# Nanobody mutations against a Proteus phage antitermination protein

Target, a phage antitermination protein from Proteus: MKNISKILEEWGAWVANDPIIFCLLNKKKTIPEKIKLRKQCTHHKANIINDLMKMLMIYNKEDYQLLINYYVFGKTFIELAKYEKCSDTYIGKKLKKAEGLVEGMLIFYMKIENIKRLK

Starting nanobody, numbered sequentially along the chain: DVQLVESGGGLVQAGGSLRLSCAASGFTFEDYTMYWGRQAPGKGREWVSGISMFEINTAYASSVKGRFTISRDNAKNTLYLQMNNLKPEDTALYYCAKGKTGHFFKLTVDNFDYWGQGTQVTVSS

Predicted starting complex, target first:
Amino acid sequence: MKNISKILEEWGAWVANDPIIFCLLNKKKTIPEKIKLRKQCTHHKANIINDLMKMLMIYNKEDYQLLINYYVFGKTFIELAKYEKCSDTYIGKKLKKAEGLVEGMLIFYMKIENIKRLK
Amino acid sequence: DVQLVESGGGLVQAGGSLRLSCAASGFTFEDYTMYWGRQAPGKGREWVSGISMFEINTAYASSVKGRFTISRDNAKNTLYLQMNNLKPEDTALYYCAKGKTGHFFKLTVDNFDYWGQGTQVTVSS
Repeated sequence: MKNISKILEEWGAWVANDPIIFCLLNKKKTIPEKIKLRKQCTHHKANIINDLMKMLMIYNKEDYQLLINYYVFGKTFIELAKYEKCSDTYIGKKLKKAEGLVEGMLIFYMKIENIKRLK
Repeated sequence: DVQLVESGGGLVQAGGSLRLSCAASGFTFEDYTMYWGRQAPGKGREWVSGISMFEINTAYASSVKGRFTISRDNAKNTLYLQMNNLKPEDTALYYCAKGKTGHFFKLTVDNFDYWGQGTQVTVSS
């Protein structure tokens, strides 16, 4: 099975290569070339992940910002630890938690239409 | 035009293994849930297994769970079914199917949009 980290890497590359979405995120930050050169997901997959990230932004802004900084802006654990004023080990734990939230939302999102249509 | 071409079937003794392949073309393969179905002589179509577009959801009919493994290679537009510990009851025409438009992962033949001609699997005692 494909893990959530690979899904978010491809999504992040898609976001990084869209000048309109990038402008909406943060006009002053640059995106490393390594992020832009990653394999992009399809537009269809990106739209699904975008819906989940909008929900995450409302539900848990800190996890949203961590995922954006890591997958779109390419911040390292050391840079994120400095920004969050914590250890890089703790950043790794926070990232796994945030990835787990998105993974759970994605699994549920793929199944919700079946529940509605059965009724 | 959507094309699904199955291969890898054959005659195998009970307890044996086969790996089925399904070459897909004519659609954006990675954006669809894909399925394996089967049809034994004198029976209707049976849903066997499915794999979602993100590969994060997989499911199996209870009769094959633990013995069969579905996978996909989106770079090669190919769907796979690894079949282990085969039983005579697994004898059927196996076919892959493209799911209907949308992202939904349904566990039923009713979500099969298009399917191939199939590949025969025959398991002897």

All structures and outcomes here come from computed predictions, and no affinity has been measured.

## Glu30 to Arg

The starting nanobody is our first reference. Its Glu30, in CDR1, rests against target Thr42 and Lys45 and forms a salt bridge with the lysine. Mutation to Arg is predicted to weaken binding greatly, so the reference stays. The mutant has no reliable pose, probably because a positive charge now faces Lys45.

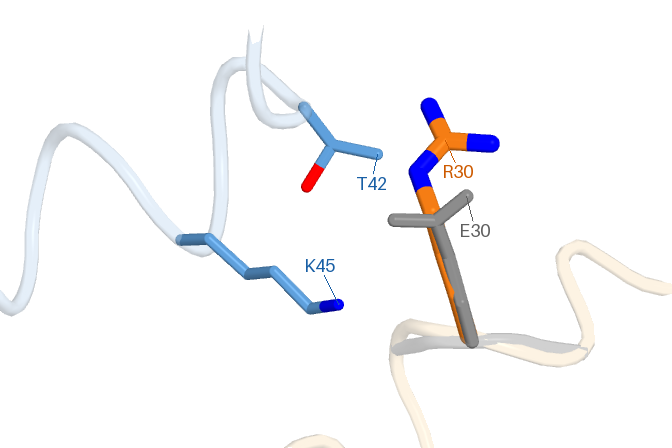
Glu30 to Arg overlaid on the reference pose, with the old side chain gray, the new one orange and target Thr42 and Lys45 blue. Dashes in these pictures mark polar contacts in a single prediction; the text follows the consensus of the predictions, so the two can differ.

## Ile56 to Phe and Asn57 to Val

In CDR2, Ile56 lies against Glu103, Leu106 and Ile107 of a target helix, while Asn57 grazes target Ile107, Met110 and Lys111. With Phe and Val in their places, predicted affinity falls. The new contacts are uncertain. The ring may fit poorly against the helix, but either mutation could be responsible.

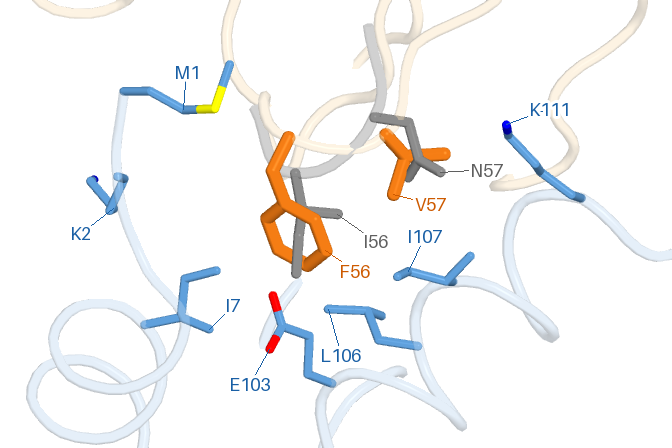
Ile56 to Phe and Asn57 to Val, near target Glu103, Leu106, Ile107 and Lys111.

## Glu30 to Lys

Here Lys replaces binder Glu30, the salt-bridge partner of target Lys45. Predicted affinity falls sharply, and the nanobody cannot be placed with confidence. As with Arg, the likely cause is that attraction has become repulsion.

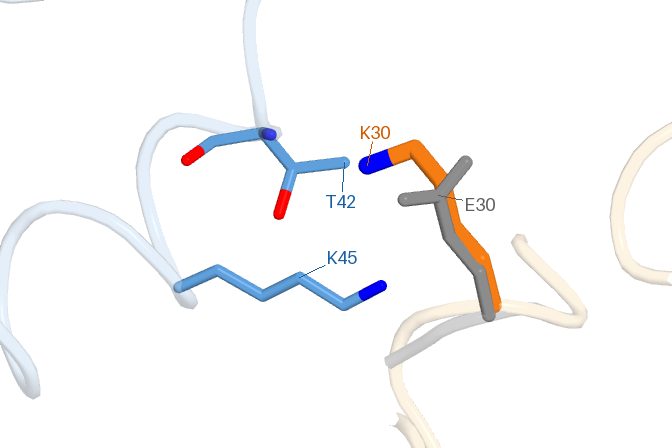
Glu30 to Lys overlaid on the reference pose, beside target Thr42 and Lys45.

## Asp31 to Arg and Phe104 to Val

Asp31 in CDR1 hydrogen-bonds to target Thr42 and touches His44, and Phe104 in CDR3 leans on target Glu113. Changing them to Arg and Val is predicted to weaken binding severely. No dependable pose emerges. A lost hydrogen bond and reduced packing are both plausible causes, and this mutant cannot separate them.

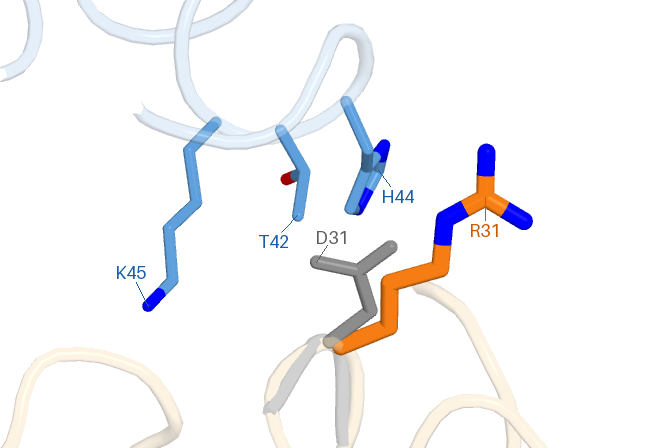
Asp31 to Arg overlaid on the reference pose, with target Thr42, His44 and Lys45.

## Phe104 to Ala

Binder Phe104, which contacts target Glu113, now changes alone to Ala. The result is a large fall in predicted affinity, with no trustworthy pose. A methyl group may be too small to pack here or to support the shape of CDR3.

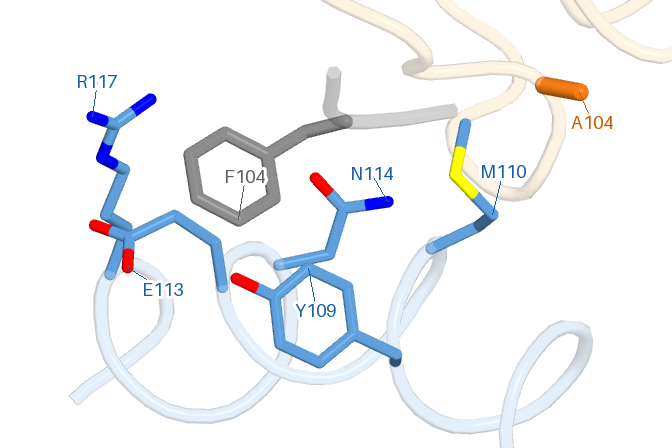
Phe104 to Ala overlaid on the reference pose, near target Tyr109, Met110 and Glu113.

## Phe54 to Asp and Lys106 to Arg

Phe54 in CDR2 sits among target Ile7, Lys45, Ile48, Ile49, Leu106 and Met110, whereas binder Lys106 in CDR3 has no consistent target contact. When they become Asp and Arg, predicted affinity falls steeply and the pose is unresolved. Placing a charge in a largely hydrophobic pocket is the likelier cause, although neither mutation is tested alone.

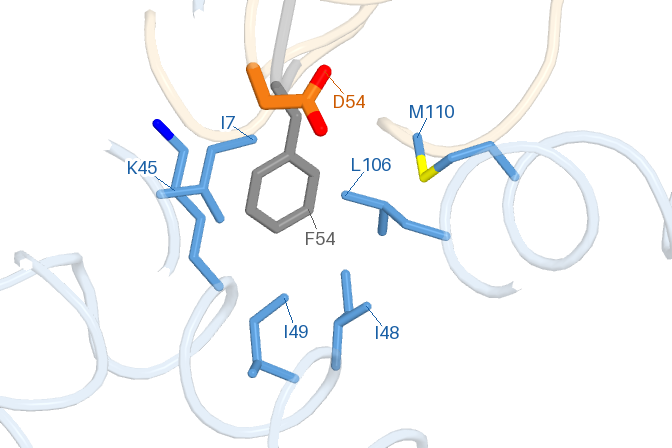
Phe54 to Asp overlaid on the reference pose, among target Ile7, Ile48, Ile49, Leu106 and Met110.

## Asp31 to Ser

Ser takes the place of binder Asp31, next to target Thr42 and His44. This is predicted to weaken binding greatly, and it leaves no reliable pose. Ser can form hydrogen bonds too, so the result suggests that the reach or charge of Asp matters.

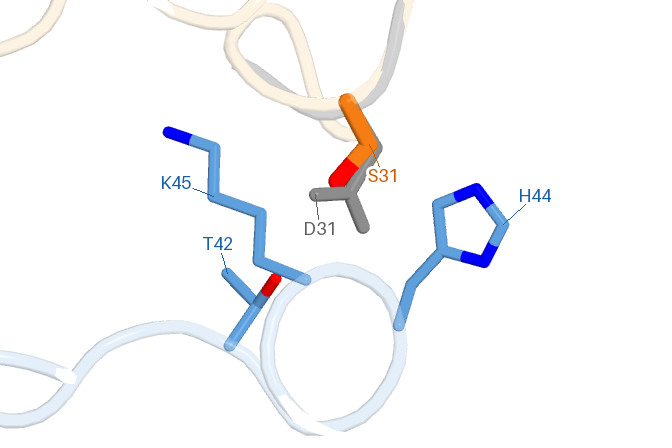
Asp31 to Ser overlaid on the reference pose, with target Thr42, His44 and Lys45.

## Met53 to Leu

Met53 in CDR2 lies along target His44, Lys45, Ile48 and Met110. With Leu here, predicted affinity is essentially unchanged, and the reference keeps Met. Leu retains only the Met110 contact, so the contacts alone do not explain why it is tolerated.

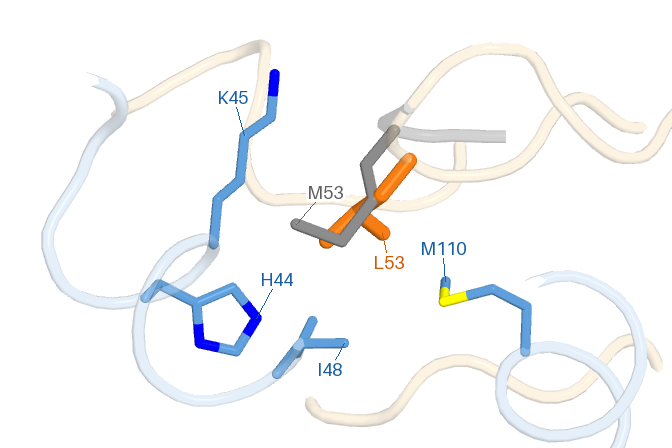
Met53 to Leu, with target His44, Lys45, Ile48 and Met110.

## Ile56 to Asn

Binder Ile56, against target Glu103, Leu106 and Ile107, becomes the similarly sized but polar Asn. Predicted affinity falls, and the pose becomes uncertain. An amide is probably a poor partner for the hydrocarbon side chains on this helix.

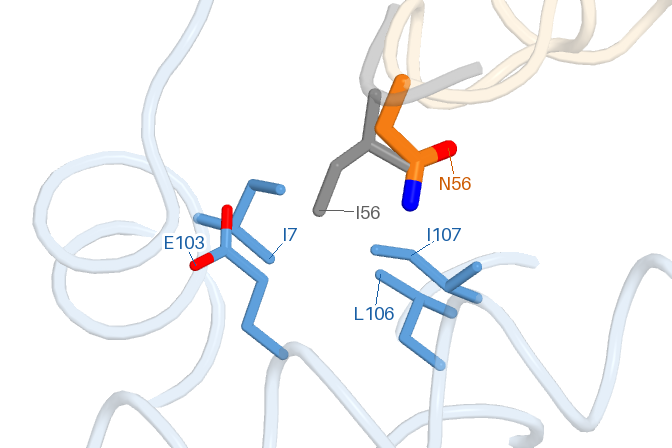
Ile56 to Asn, with target Ile7, Glu103, Leu106 and Ile107.

## Ser52 to Asp and Ile56 to Leu

Ser52 in CDR2 only brushes target Met110, while Ile56 meets target Glu103, Leu106 and Ile107. Replacing them with Asp and Leu is predicted to strengthen binding, and this mutant becomes the reference.

Leu56 keeps the helix contacts and also reaches target Ile7, while Asp52 remains marginal. Elsewhere, binder Met53 gains a backbone hydrogen bond to target Lys45, and binder Phe105 loses its backbone bond with target Met110. Leu may fit the hydrophobic surface better, but the gain belongs to the pair.

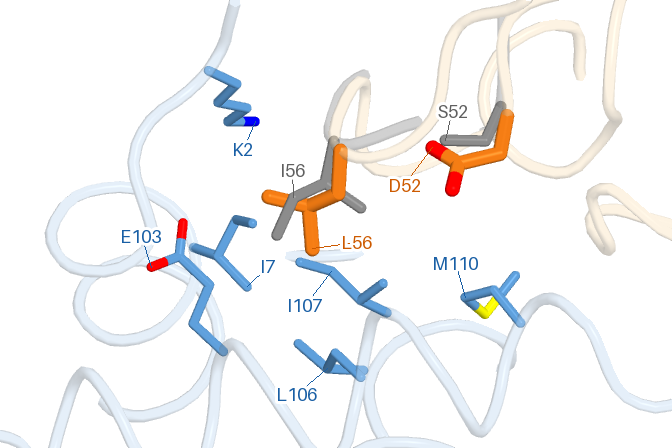
Ser52 to Asp and Ile56 to Leu, near target Ile7, Glu103, Leu106, Ile107 and Met110.

## Phe105 to Thr

In the new reference, Phe105 of CDR3 makes only glancing contact with target Met110 and Lys111. Predicted affinity rises when it becomes Thr, and the mutation is carried forward.

Thr105 settles against target Glu113. Binder Phe54 gains a backbone hydrogen bond to target Asn3, and binder Asn57 meets target Lys111, although binder Glu55 leaves target Lys2. Removing a bulky, little-used ring may let the loops seat more closely.

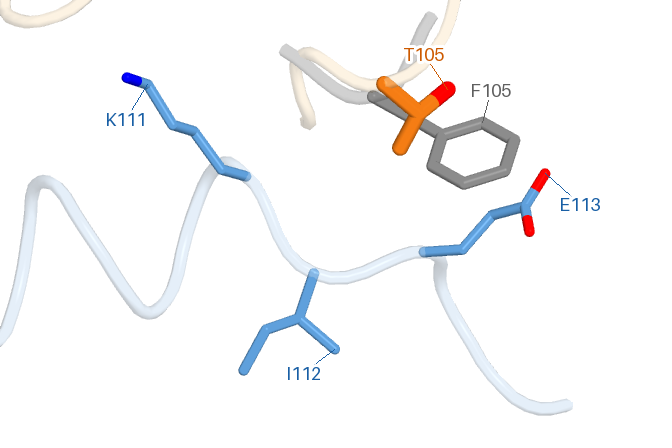
Phe105 to Thr, with target Lys111, Ile112 and Glu113.

## Glu30 to Leu

Binder Glu30 now forms salt bridges with target Lys39 and Lys45 and still touches Thr42. Mutation to Leu is predicted to weaken binding by a wide margin.

Leu30 touches target Thr42 and makes a backbone hydrogen bond to Lys45, but the salt bridges are gone, as is the bond from binder Phe54 to target Asn3. Since neutral Leu is costly, like Arg and Lys, the negative charge itself appears to matter.

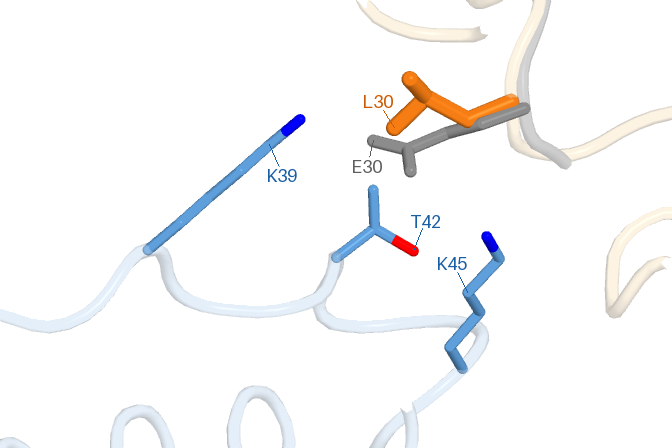
Glu30 to Leu, with target Lys39, Thr42 and Lys45.

## Glu55 to Asn and Gly102 to Asp

Glu55 in CDR2 skims target Asn3, and Gly102 in CDR3 scarcely reaches target Met110. Changing them to Asn and Asp leaves predicted affinity about level, so neither is kept. Asn55 makes a backbone hydrogen bond to target Asn3 and Asp102 hydrogen-bonds to target His44, while binder Glu30 loses its packing against target Lys45. The new bonds may only repay that loss and the cost of shedding water.

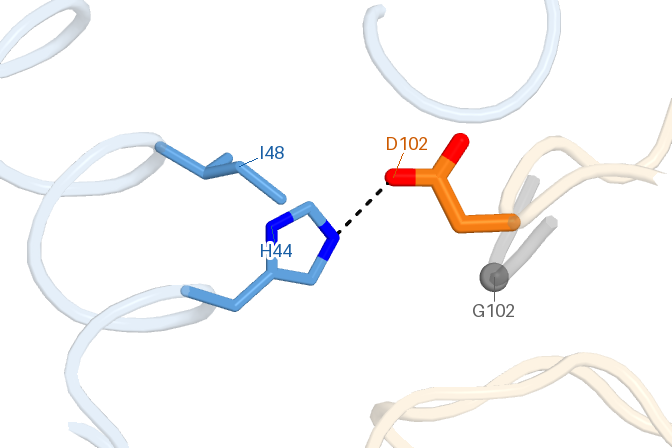
Gly102 to Asp, with target His44 and Ile48.

## Asp31 to Thr and Leu56 to Phe

Binder Asp31 hydrogen-bonds to target Thr42 and touches His44, and binder Leu56 covers target Ile7, Leu106 and Ile107. With Thr and Phe substituted, predicted affinity falls far below the reference, and no clear pose results. Both mutations may contribute, since earlier mutants lacking Asp31 or carrying Phe56 also fare poorly.

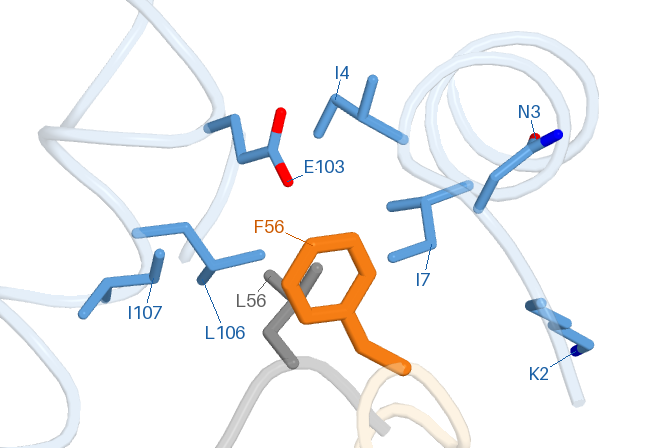
Leu56 to Phe, near target Ile7, Glu103, Leu106 and Ile107.

## Phe104 to Leu

In the current reference, the backbone of binder Phe104 hydrogen-bonds to that of target Met110. Leu at this position is predicted to strengthen binding and joins the reference.

The backbone bond persists, and neighbouring Thr105 gains contact with target Lys111 and Ile112. Leu may supply bulk that Ala lacks while letting CDR3 lie closer than Phe does, though the Ala and Val mutants have a different background.

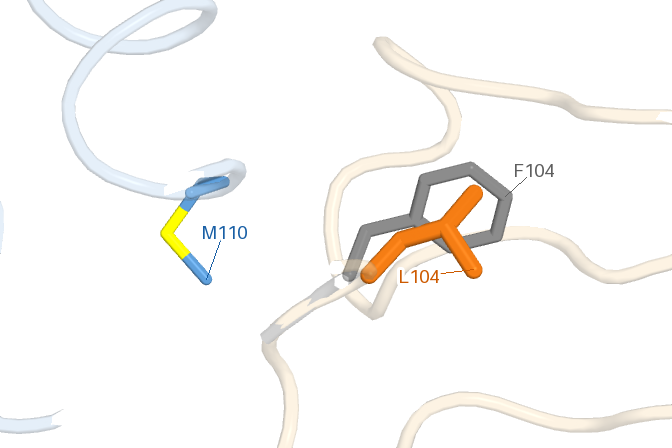
Phe104 to Leu, beside target Met110.

## Met53 to His and Phe54 to Leu

Binder Met53 contacts target His44, Lys45, Ile48 and Met110, and binder Phe54 fills the adjoining hydrophobic pocket. They also make backbone hydrogen bonds to target Lys45 and Asn3, respectively. Mutating them to His and Leu is predicted to weaken binding drastically, and the pose is unreliable. Leu may underfill the pocket, or the more polar His may suit position 53 less than Met or Leu does.

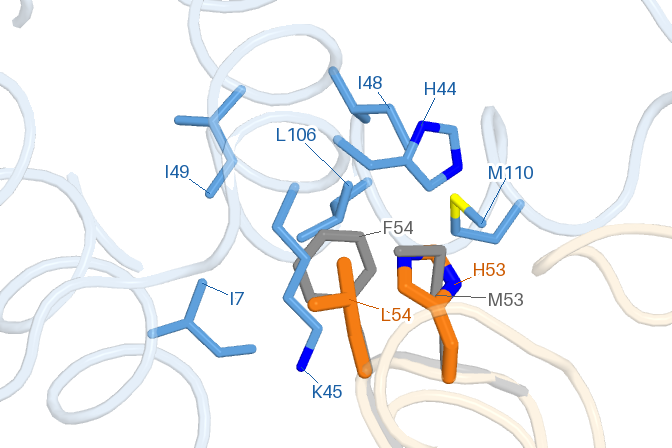
Met53 to His and Phe54 to Leu overlaid on the reference pose, among target Ile7, His44, Ile48, Ile49, Leu106 and Met110.

## Ser52 to Asp, Ile56 to Leu, Phe104 to Leu and Phe105 to Thr together

The best design carries these four mutations. Its interface is modelled with confidence, and its predicted affinity is far above that of the start.

Final nanobody: DVQLVESGGGLVQAGGSLRLSCAASGFTFEDYTMYWGRQAPGKGREWVSGIDMFELNTAYASSVKGRFTISRDNAKNTLYLQMNNLKPEDTALYYCAKGKTGHLTKLTVDNFDYWGQGTQVTVSS

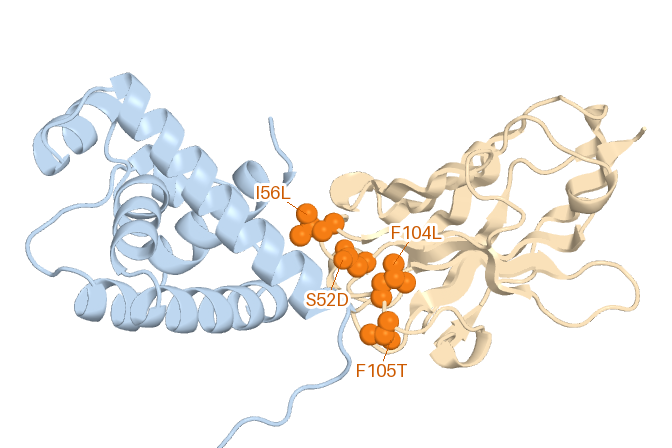
The final complex, with the target pale blue, the binder pale orange and the mutated side chains as orange spheres.

## What the target wants from a binder

The predictions favor a hydrophobic core in CDR2. Phe54 occupies the pocket lined by target Ile7, Ile48, Ile49, Leu106 and Met110, flanked by Met or Leu at binder position 53 and an aliphatic residue at 56, where Leu paired with Asp52 does best. In CDR1 they favor acidic side chains: Glu30 for target Lys45, and Asp31 for target Thr42 and His44.

CDR3 follows the end of a target helix and the loop beyond it. Binder His103 and Leu104 hydrogen-bond to the target backbone at Tyr109 and Met110, as Asn57 of CDR2 does at Ile107, and binder Thr105 lies along target Lys111 to Glu113. Leu at 104 and Thr at 105 are each preferred to Phe.

The predictions argue against removing either CDR1 acid, placing a polar amide at 56 or shrinking 104 to Ala. On the less direct evidence of paired mutations, they also discourage replacing Phe54 or putting Phe at 56.